Mutations in a minibinder against PTS lactose/cellobiose transporter subunit IIA

The site on this Clostridium protein posed a problem of mixed chemistry. Its helices exposed aliphatic side chains and a methionine among serines, amides, a histidine and charged groups, so a binder had to cover nonpolar surface while accommodating polar neighbours. All structures and effects described here were predicted by computer, and none was measured in an experiment.

Target sequence: MESLEMFCVQIISNVGLARSNYIEAINKAREEDFKGAEECIASGKEKFLKGHELHLELFKNEENSNMSISTSVLLMHAEDQLMSAEGFKIIAEELIESYKRINNIEKIIKCES

Starting minibinder: NGPAVRDVIDVISTIIKIMVETGEMSKDEAIELIEKIEEYYDDNFGLDDEEYELVEELIEFVKNN

Backbone model:
């Protein structure tokens, strides 16, 4: 049974996995594991797409015409988590580039010493 | 599973706690939903013992608040 509440939970869960992967990408870039960071970004994007697809499915099957208060608030949280995950992707990609630049500078310094 | 599933459990727990504390969801509604969430996570991720305990701790929190 796929209740509206469970659609919202599934959105929250999948975009939460996406966000966790984006955060892990930052951690990997800090450790100079840029290949691992790229893999985490790719995995995060896959989970985000799944969450986005579930959000679209909610519109196709049933619009907001018959939602309880609890379901409406839960949907608001799900949409907040979608936006949060998108924000973390952008931040993670920028931080990965910053760590790459730091790593290149450190290589130059080590070669000159 | 890795730390991502635990992060997701933490997010969903925070949301449900807020909704119960604010009265936006009754205790009975929350417990019923948490049980569905547990089944969903086990079906889709396979919960280990620690993850299962985290979900059960949420049920106990809701019962006591």

In the starting model, binder helix 1 ran across the site, the following loop met target S70 and V73, and helix 2 lay along target M6 to L17. Each variant was built on, and compared with, the running best, and its mutations were discarded unless stated otherwise. Mutated positions always belong to the binder.

1. E24→Y, E29→R and F45→Y together had a strongly negative predicted effect. Loop residue E24 had rested on target V73, while in helix 2 E29 had grazed target S70 and F45 had covered target L17. The variant could not be placed reliably, so its contacts offered no explanation.

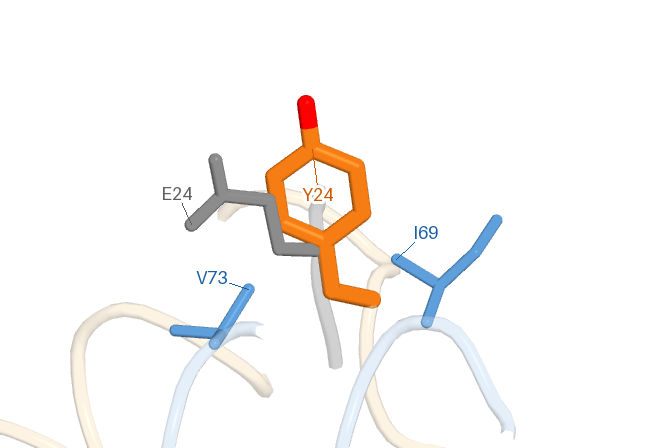
E24→Y near target I69 and V73, with the old side chain gray, the new one orange and target residues blue. Here and below, any dashes link polar atoms that lie close in one sampled model; the text goes by what most predictions agree on, which may be fewer bonds.

2. A4→G, V11→D and I12→L were predicted to strengthen binding. In helix 1, V11 had packed against target Q81, whereas D11 hydrogen-bonded to target H77, plausibly because a carboxylate suits an imidazole. L12 still covered target V9 and I12, and loop position 4 remained peripheral. Binder Y40 gained a hydrogen bond to target N14, although binder D7 lost one to target S20. This variant became the running best.

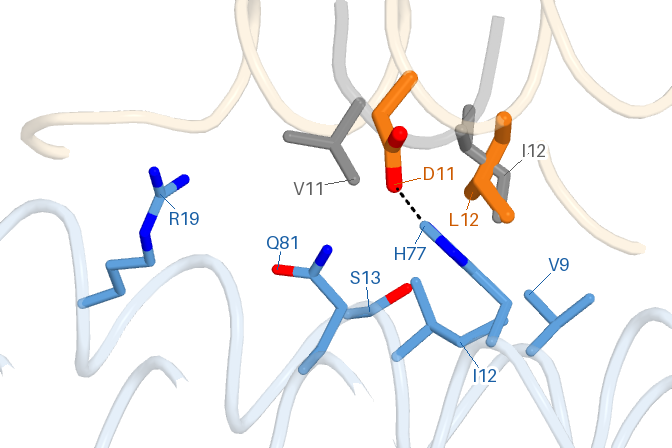
I12→L and V11→D with target V9, I12, H77 and Q81.

3. D7→L, L33→F and F45→W were predicted to be deleterious. Both new rings in helix 2 reached further: F33 added target V9 and L74, and W45 added target S13 and N14. However, L7 in helix 1 made no lasting contact, and binder V8, M19 and M25 each lost a partner. The larger rings may have disturbed the fit elsewhere.

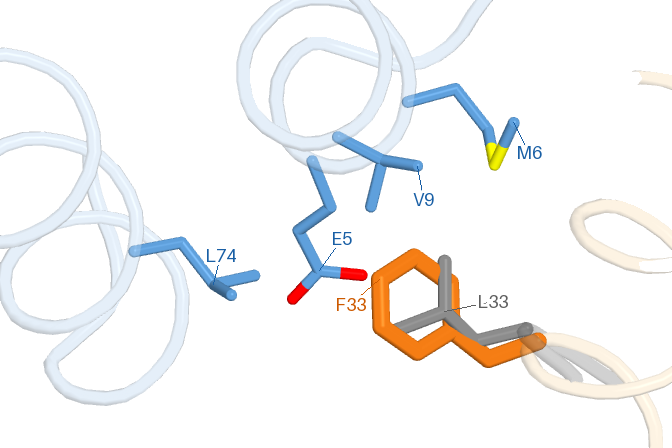
L33→F with target E5, M6, V9 and L74.

4. L33→K, Y41→F and F45→Y, all in helix 2, were predicted to weaken binding greatly. No dependable pose emerged. The mutations put a charge where L33 had met target E5 and M6, removed the hydroxyl of Y41, which had hydrogen-bonded to target S13, and added one near target L17. Their effects could not be separated.

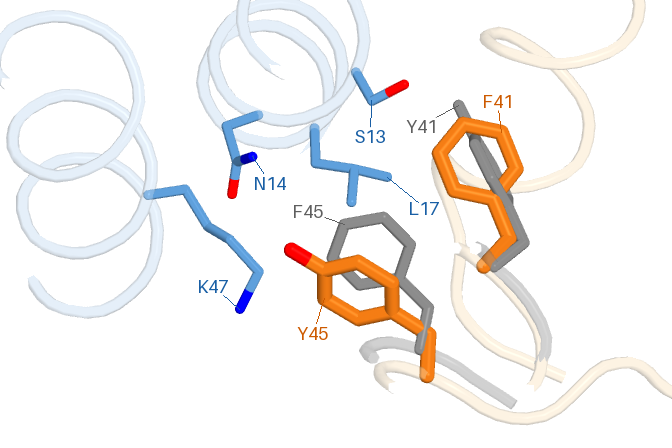
F45→Y and Y41→F, laid onto the earlier pose, with target S13, N14, L17 and K47.

5. For G4→S, L12→A, M25→L and K36→R, the predicted effect was strongly negative. Loop residue M25 had contacted target S70, and K36 in helix 2 had contacted target M6. With the new pose uncertain, one possible cause was that alanine was too short to cover target V9 and I12 as L12 had.

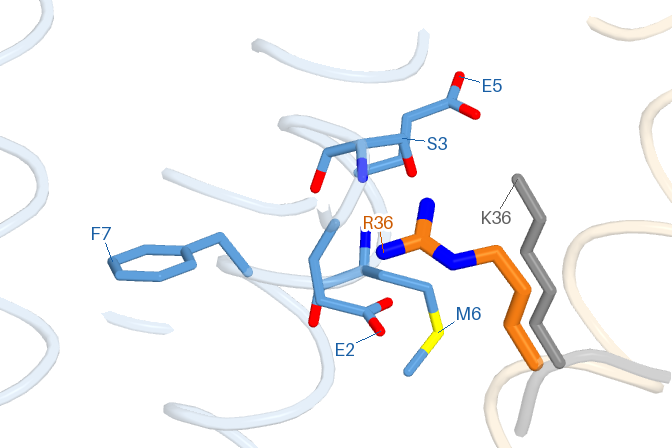
K36→R, laid onto the earlier pose, with target E5, M6 and their neighbours.

6. E24→L, M25→R, E51→H and E53→R were predicted to weaken binding. In the loop, L24 kept the contact with target I69, and R25 traded packing on target S70 for a hydrogen bond to it and a salt bridge to target E5. The helix 3 mutations lay outside the interface. Binder L12 lost target V9, and binder L33 and Y40 lost target M6, suggesting that the new polar bonds did not repay the lost packing.

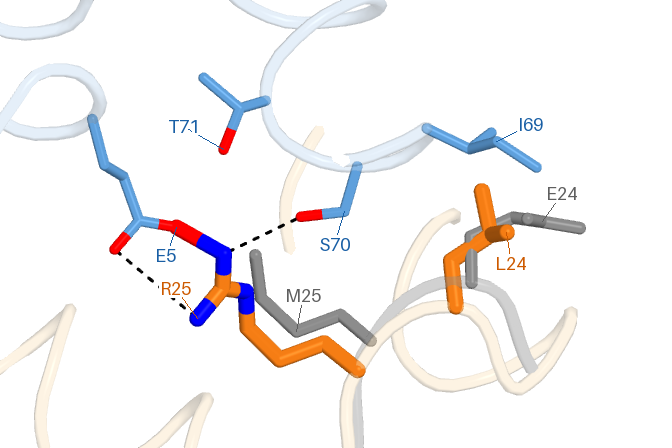
M25→R and E24→L with target E5, I69 and S70.

7. D11→E, L12→A and I15→M were predicted to be highly deleterious. The position of this variant was unresolved. In helix 1, D11 and I15 had both engaged target H77, and longer, more flexible side chains may have held it poorly, while alanine again removed bulk facing target V9 and I12.

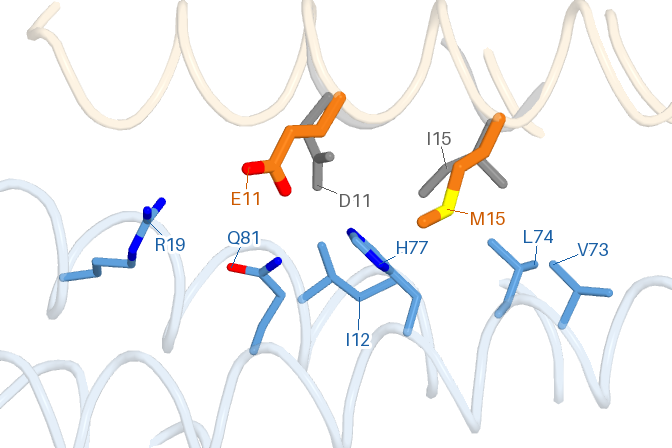
I15→M and D11→E, laid onto the earlier pose, with target V73, L74 and H77.

8. V8→Y, D11→I and L33→Y had a large negative predicted effect. No trustworthy complex was obtained. V8 in helix 1 had fitted against target S13, G16 and L17, where a ring may have lacked room, and isoleucine could not reproduce the hydrogen bond from D11 to target H77.

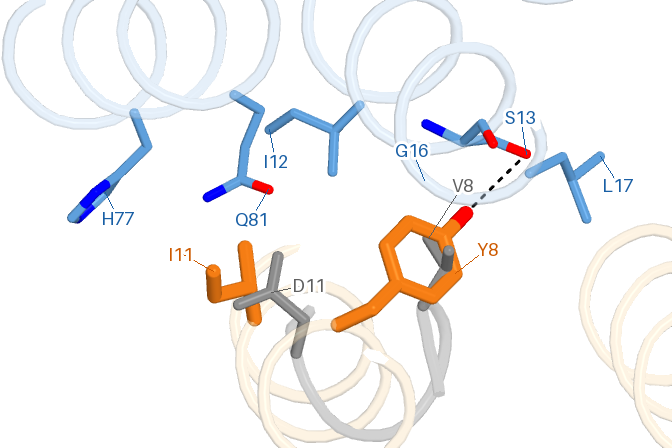
V8→Y and D11→I with target S13, G16, L17 and H77.

9. E24→L, E32→K and Y41→L were predicted to be beneficial. L24 offered target I69 a nonpolar partner in place of a carboxylate, although it had also appeared in variant 6, with the opposite outcome. In helix 2, K32 made no lasting contact, and L41 gave up the hydrogen bond to target S13. Binder D7 regained its bond to target S20, and binder I15 moved from target H77 to V73 and L74, so the gain may have been partly indirect. These mutations were carried into the running best.

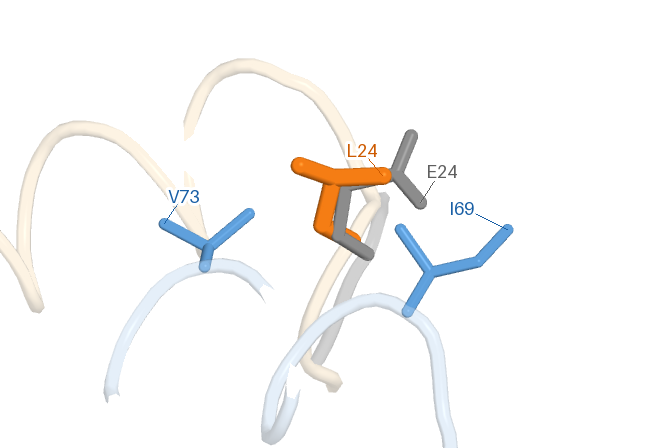
E24→L with target I69 and V73.

10. P3→L, D7→L, M19→D and F45→I were predicted to weaken binding severely. The model found no convincing arrangement. M19 in helix 1 had covered target S70, V73 and L74, a largely nonpolar patch where burying a carboxylate would probably be costly. Leucine also could not replace the hydrogen bond from D7 to target S20.

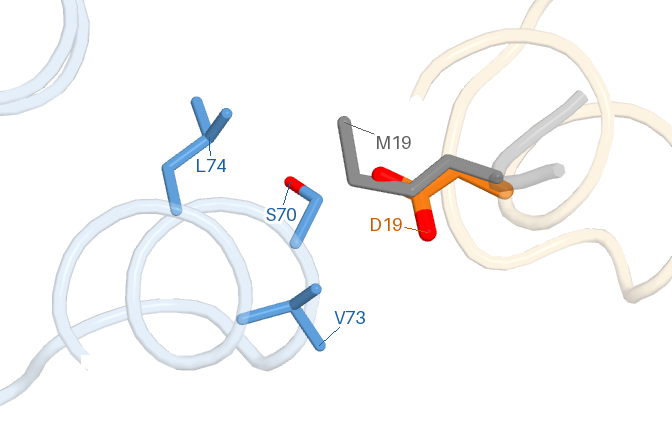
M19→D, laid onto the earlier pose, with target S70, V73 and L74.

11. The predicted effect of V8→I, M19→E, L33→F and K36→R was negative. E19 hydrogen-bonded to target S70 but let go of target V73 and L74, I8 lost target G16, and binder D7 lost its bond to target S20. Closer packing by F33 and a hydrogen bond from R36 to target S3 apparently did not offset these losses in helix 1.

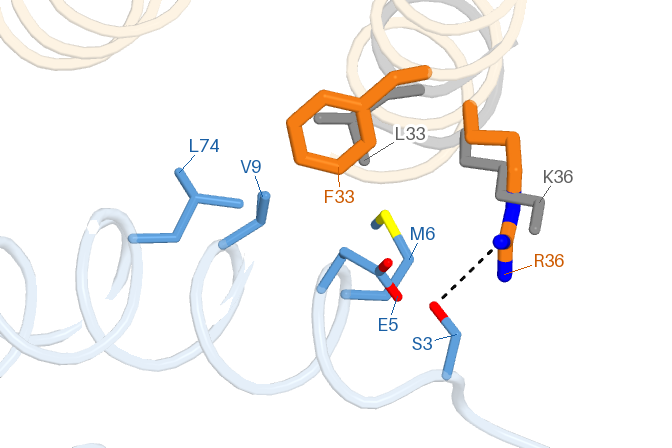
L33→F and K36→R with target S3, E5, M6, V9 and L74.

12. G4→V, V8→I and F45→N were predicted to be strongly deleterious. V4 packed more fully on target L17 and S20, but the small, polar N45 only skimmed target L17 and lost target K47. Target G16 and the bond from binder D7 to target S20 were again lost, hinting that extra bulk held helix 1 away.

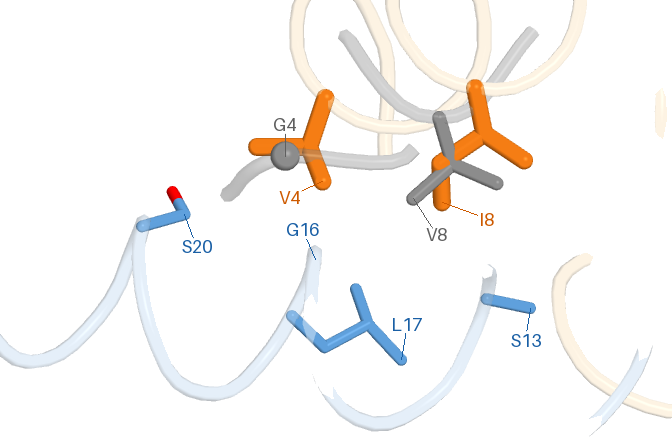
V8→I and G4→V with target S13, G16, L17 and S20.

13. V5→L, V8→F, I15→Y and L33→R were predicted to weaken binding substantially. The variant had no well-defined placement. In helix 1, rings replaced compact side chains facing target G16 (V8) and target V73 and L74 (I15), so crowding was a plausible cause.

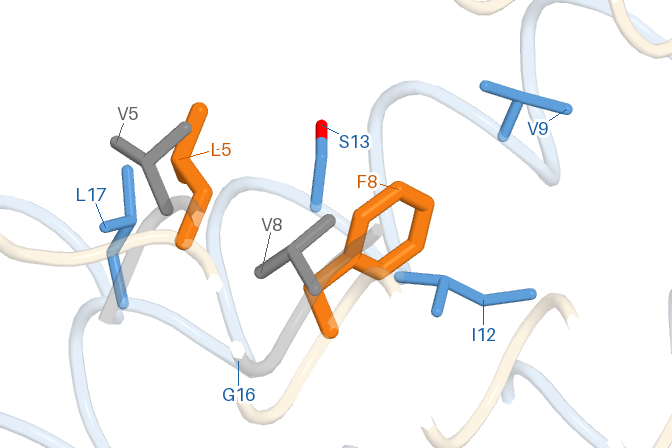
V8→F and V5→L with target S13, G16, L17 and their neighbours.

14. For V5→L, L12→P, L24→S and M25→Q, the predicted effect was negative and large. The binding geometry was again uncertain. Proline probably distorted helix 1 opposite target V9 and I12, while the loop residues that had packed on target I69 and S70 both became polar.

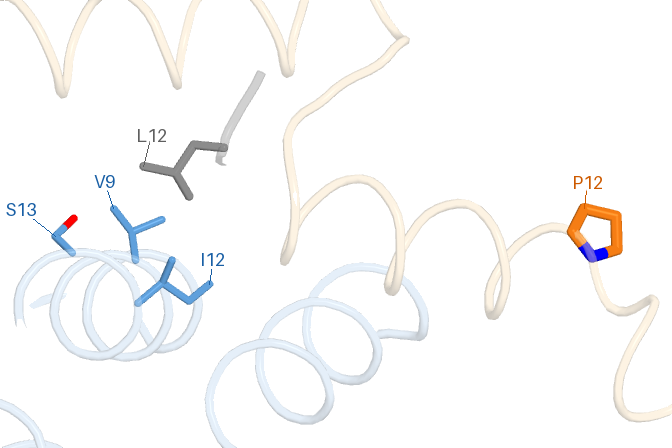
L12→P, laid onto the earlier pose, with target V9, I12 and S13.

15. P3→Q, D11→T and Y40→F were predicted to be highly deleterious. T11 lost the hydrogen bond to target H77 and only brushed target I12 and Q81. In helix 2, F40 still packed on target M6 and Q10 but lacked the hydroxyl to bond with target N14. Binder D7 also released target S20, so the loss of polar anchors was a likely explanation.

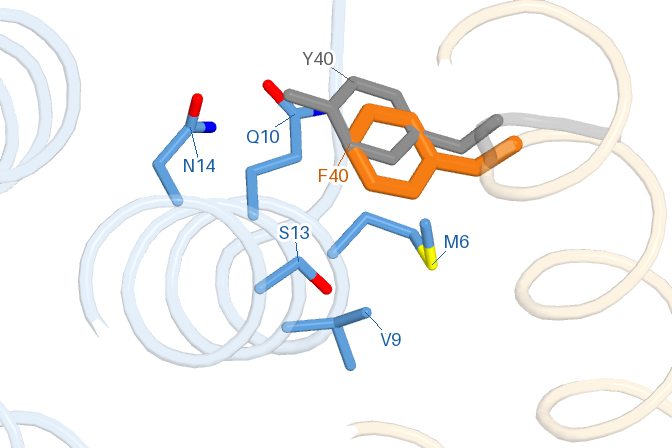
Y40→F with target M6, Q10 and N14.

16. V5→M, K36→Y and L41→T had a strongly negative predicted effect. The binder adopted another pose, in which Y36 hydrogen-bonded to target K47 instead of packing on target M6, while M5 and T41 made only glancing contacts. The contacts did not reveal what prompted the move.

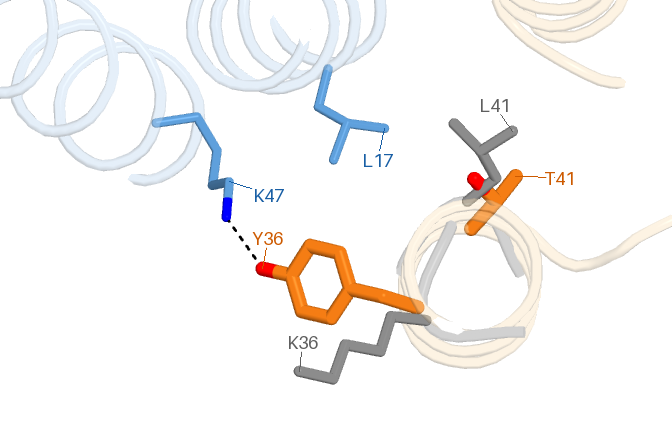
K36→Y and L41→T with target L17 and K47, the old binder laid onto the new pose.

17. G4→D, V8→W and Y40→K were predicted to weaken binding greatly. The binder relocated, with W8 on target D80, M83 and S84, and K40 on target E86 and I90. Tryptophan was probably too large for the original position beside target G16, and lysine removed the ring that had covered target M6 and Q10.

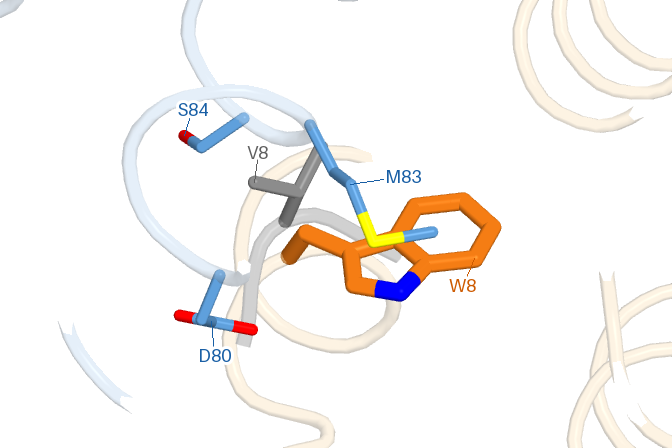
V8→W with target D80, M83 and S84, the old binder laid onto the new pose.

18. D7→E, V8→I and L12→V, although conservative, were predicted to be strongly deleterious. E7 lost the hydrogen bond to target S20, I8 again missed target G16, and V12 lost target V9 and scarcely reached target I12. This face of helix 1 appeared sensitive to a single carbon more or less.

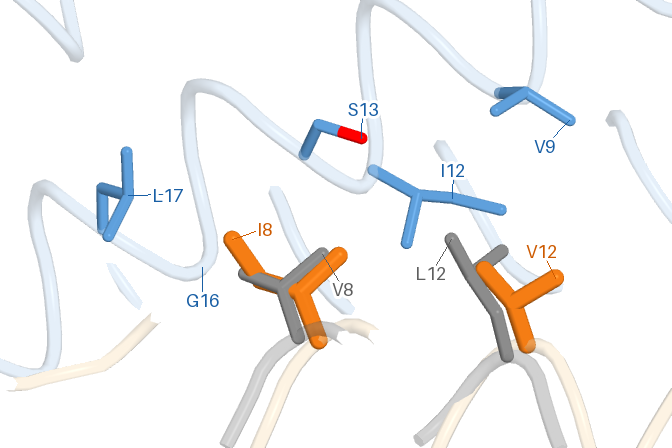
V8→I and L12→V with target V9, I12, S13, G16 and L17.

19. V5→I, T14→S, M19→L and E35→K had a positive predicted effect. I5 packed against target L17, which valine had only grazed. L19 kept target S70, V73 and L74 covered with a less flexible side chain, and binder I15 recovered target H77. S14 and K35 made no lasting contact, so improved nonpolar fit was a plausible source of the gain. This variant became the running best.

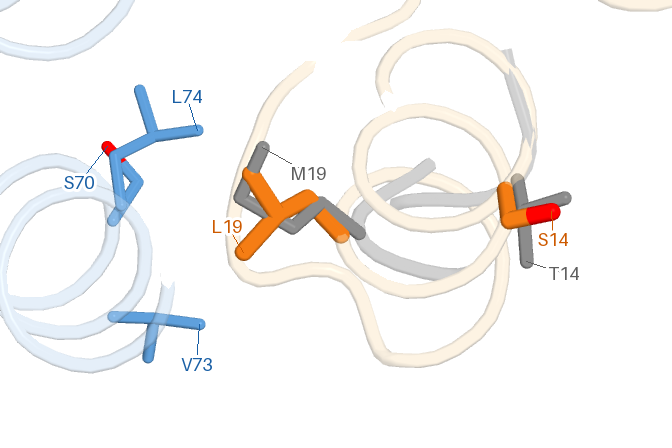
M19→L and T14→S with target S70, V73 and L74.

The best design overall combined the mutations of variants 2, 9 and 19. It was predicted to bind far better than the starting design, with a confidently modelled interface.

Final minibinder: NGPGIRDVIDDLSSIIKILVETGLMSKDEAIKLIKKIEEYLDDNFGLDDEEYELVEELIEFVKNN

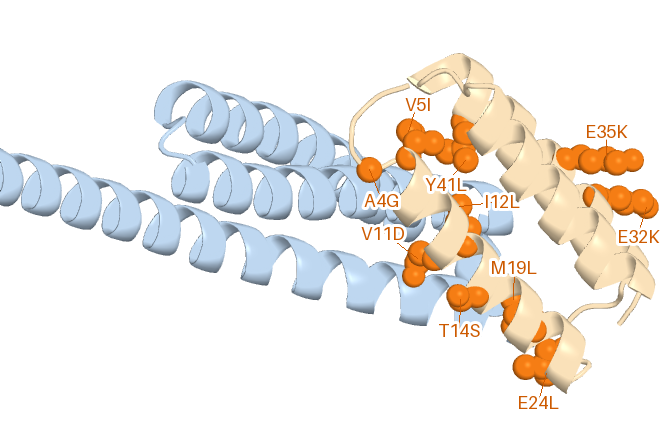
The final complex, with the target pale blue, the binder pale orange and side chains that differ from the start as orange spheres.

Because mutations always came in groups, preferences at single positions remained inferences. The predictions favored a closely fitted aliphatic face on binder helix 1: I5 against target L17, the small V8 against target S13, G16 and L17, L12 over target V9 and I12, I15 against target L74 and H77, and L19 over target S70, V73 and L74. Short carboxylates supplied hydrogen bonds, from binder D11 to target H77 and from binder D7 to target S20.

Around this core, the favored design placed nonpolar L24 and M25 on target I69 and S70. Its helix 2 set K36 on target M6, I37 on target V9 and F45 on target L17 and K47, while Y40 combined ring packing with a hydrogen bond to target N14. The predictions disfavored variants with anything larger than valine at binder position 8, a shorter side chain or proline at 12, an acid at 19, or replacements for D7, D11, Y40 or F45. Added rings and salt bridges did not pay off where existing packing was lost.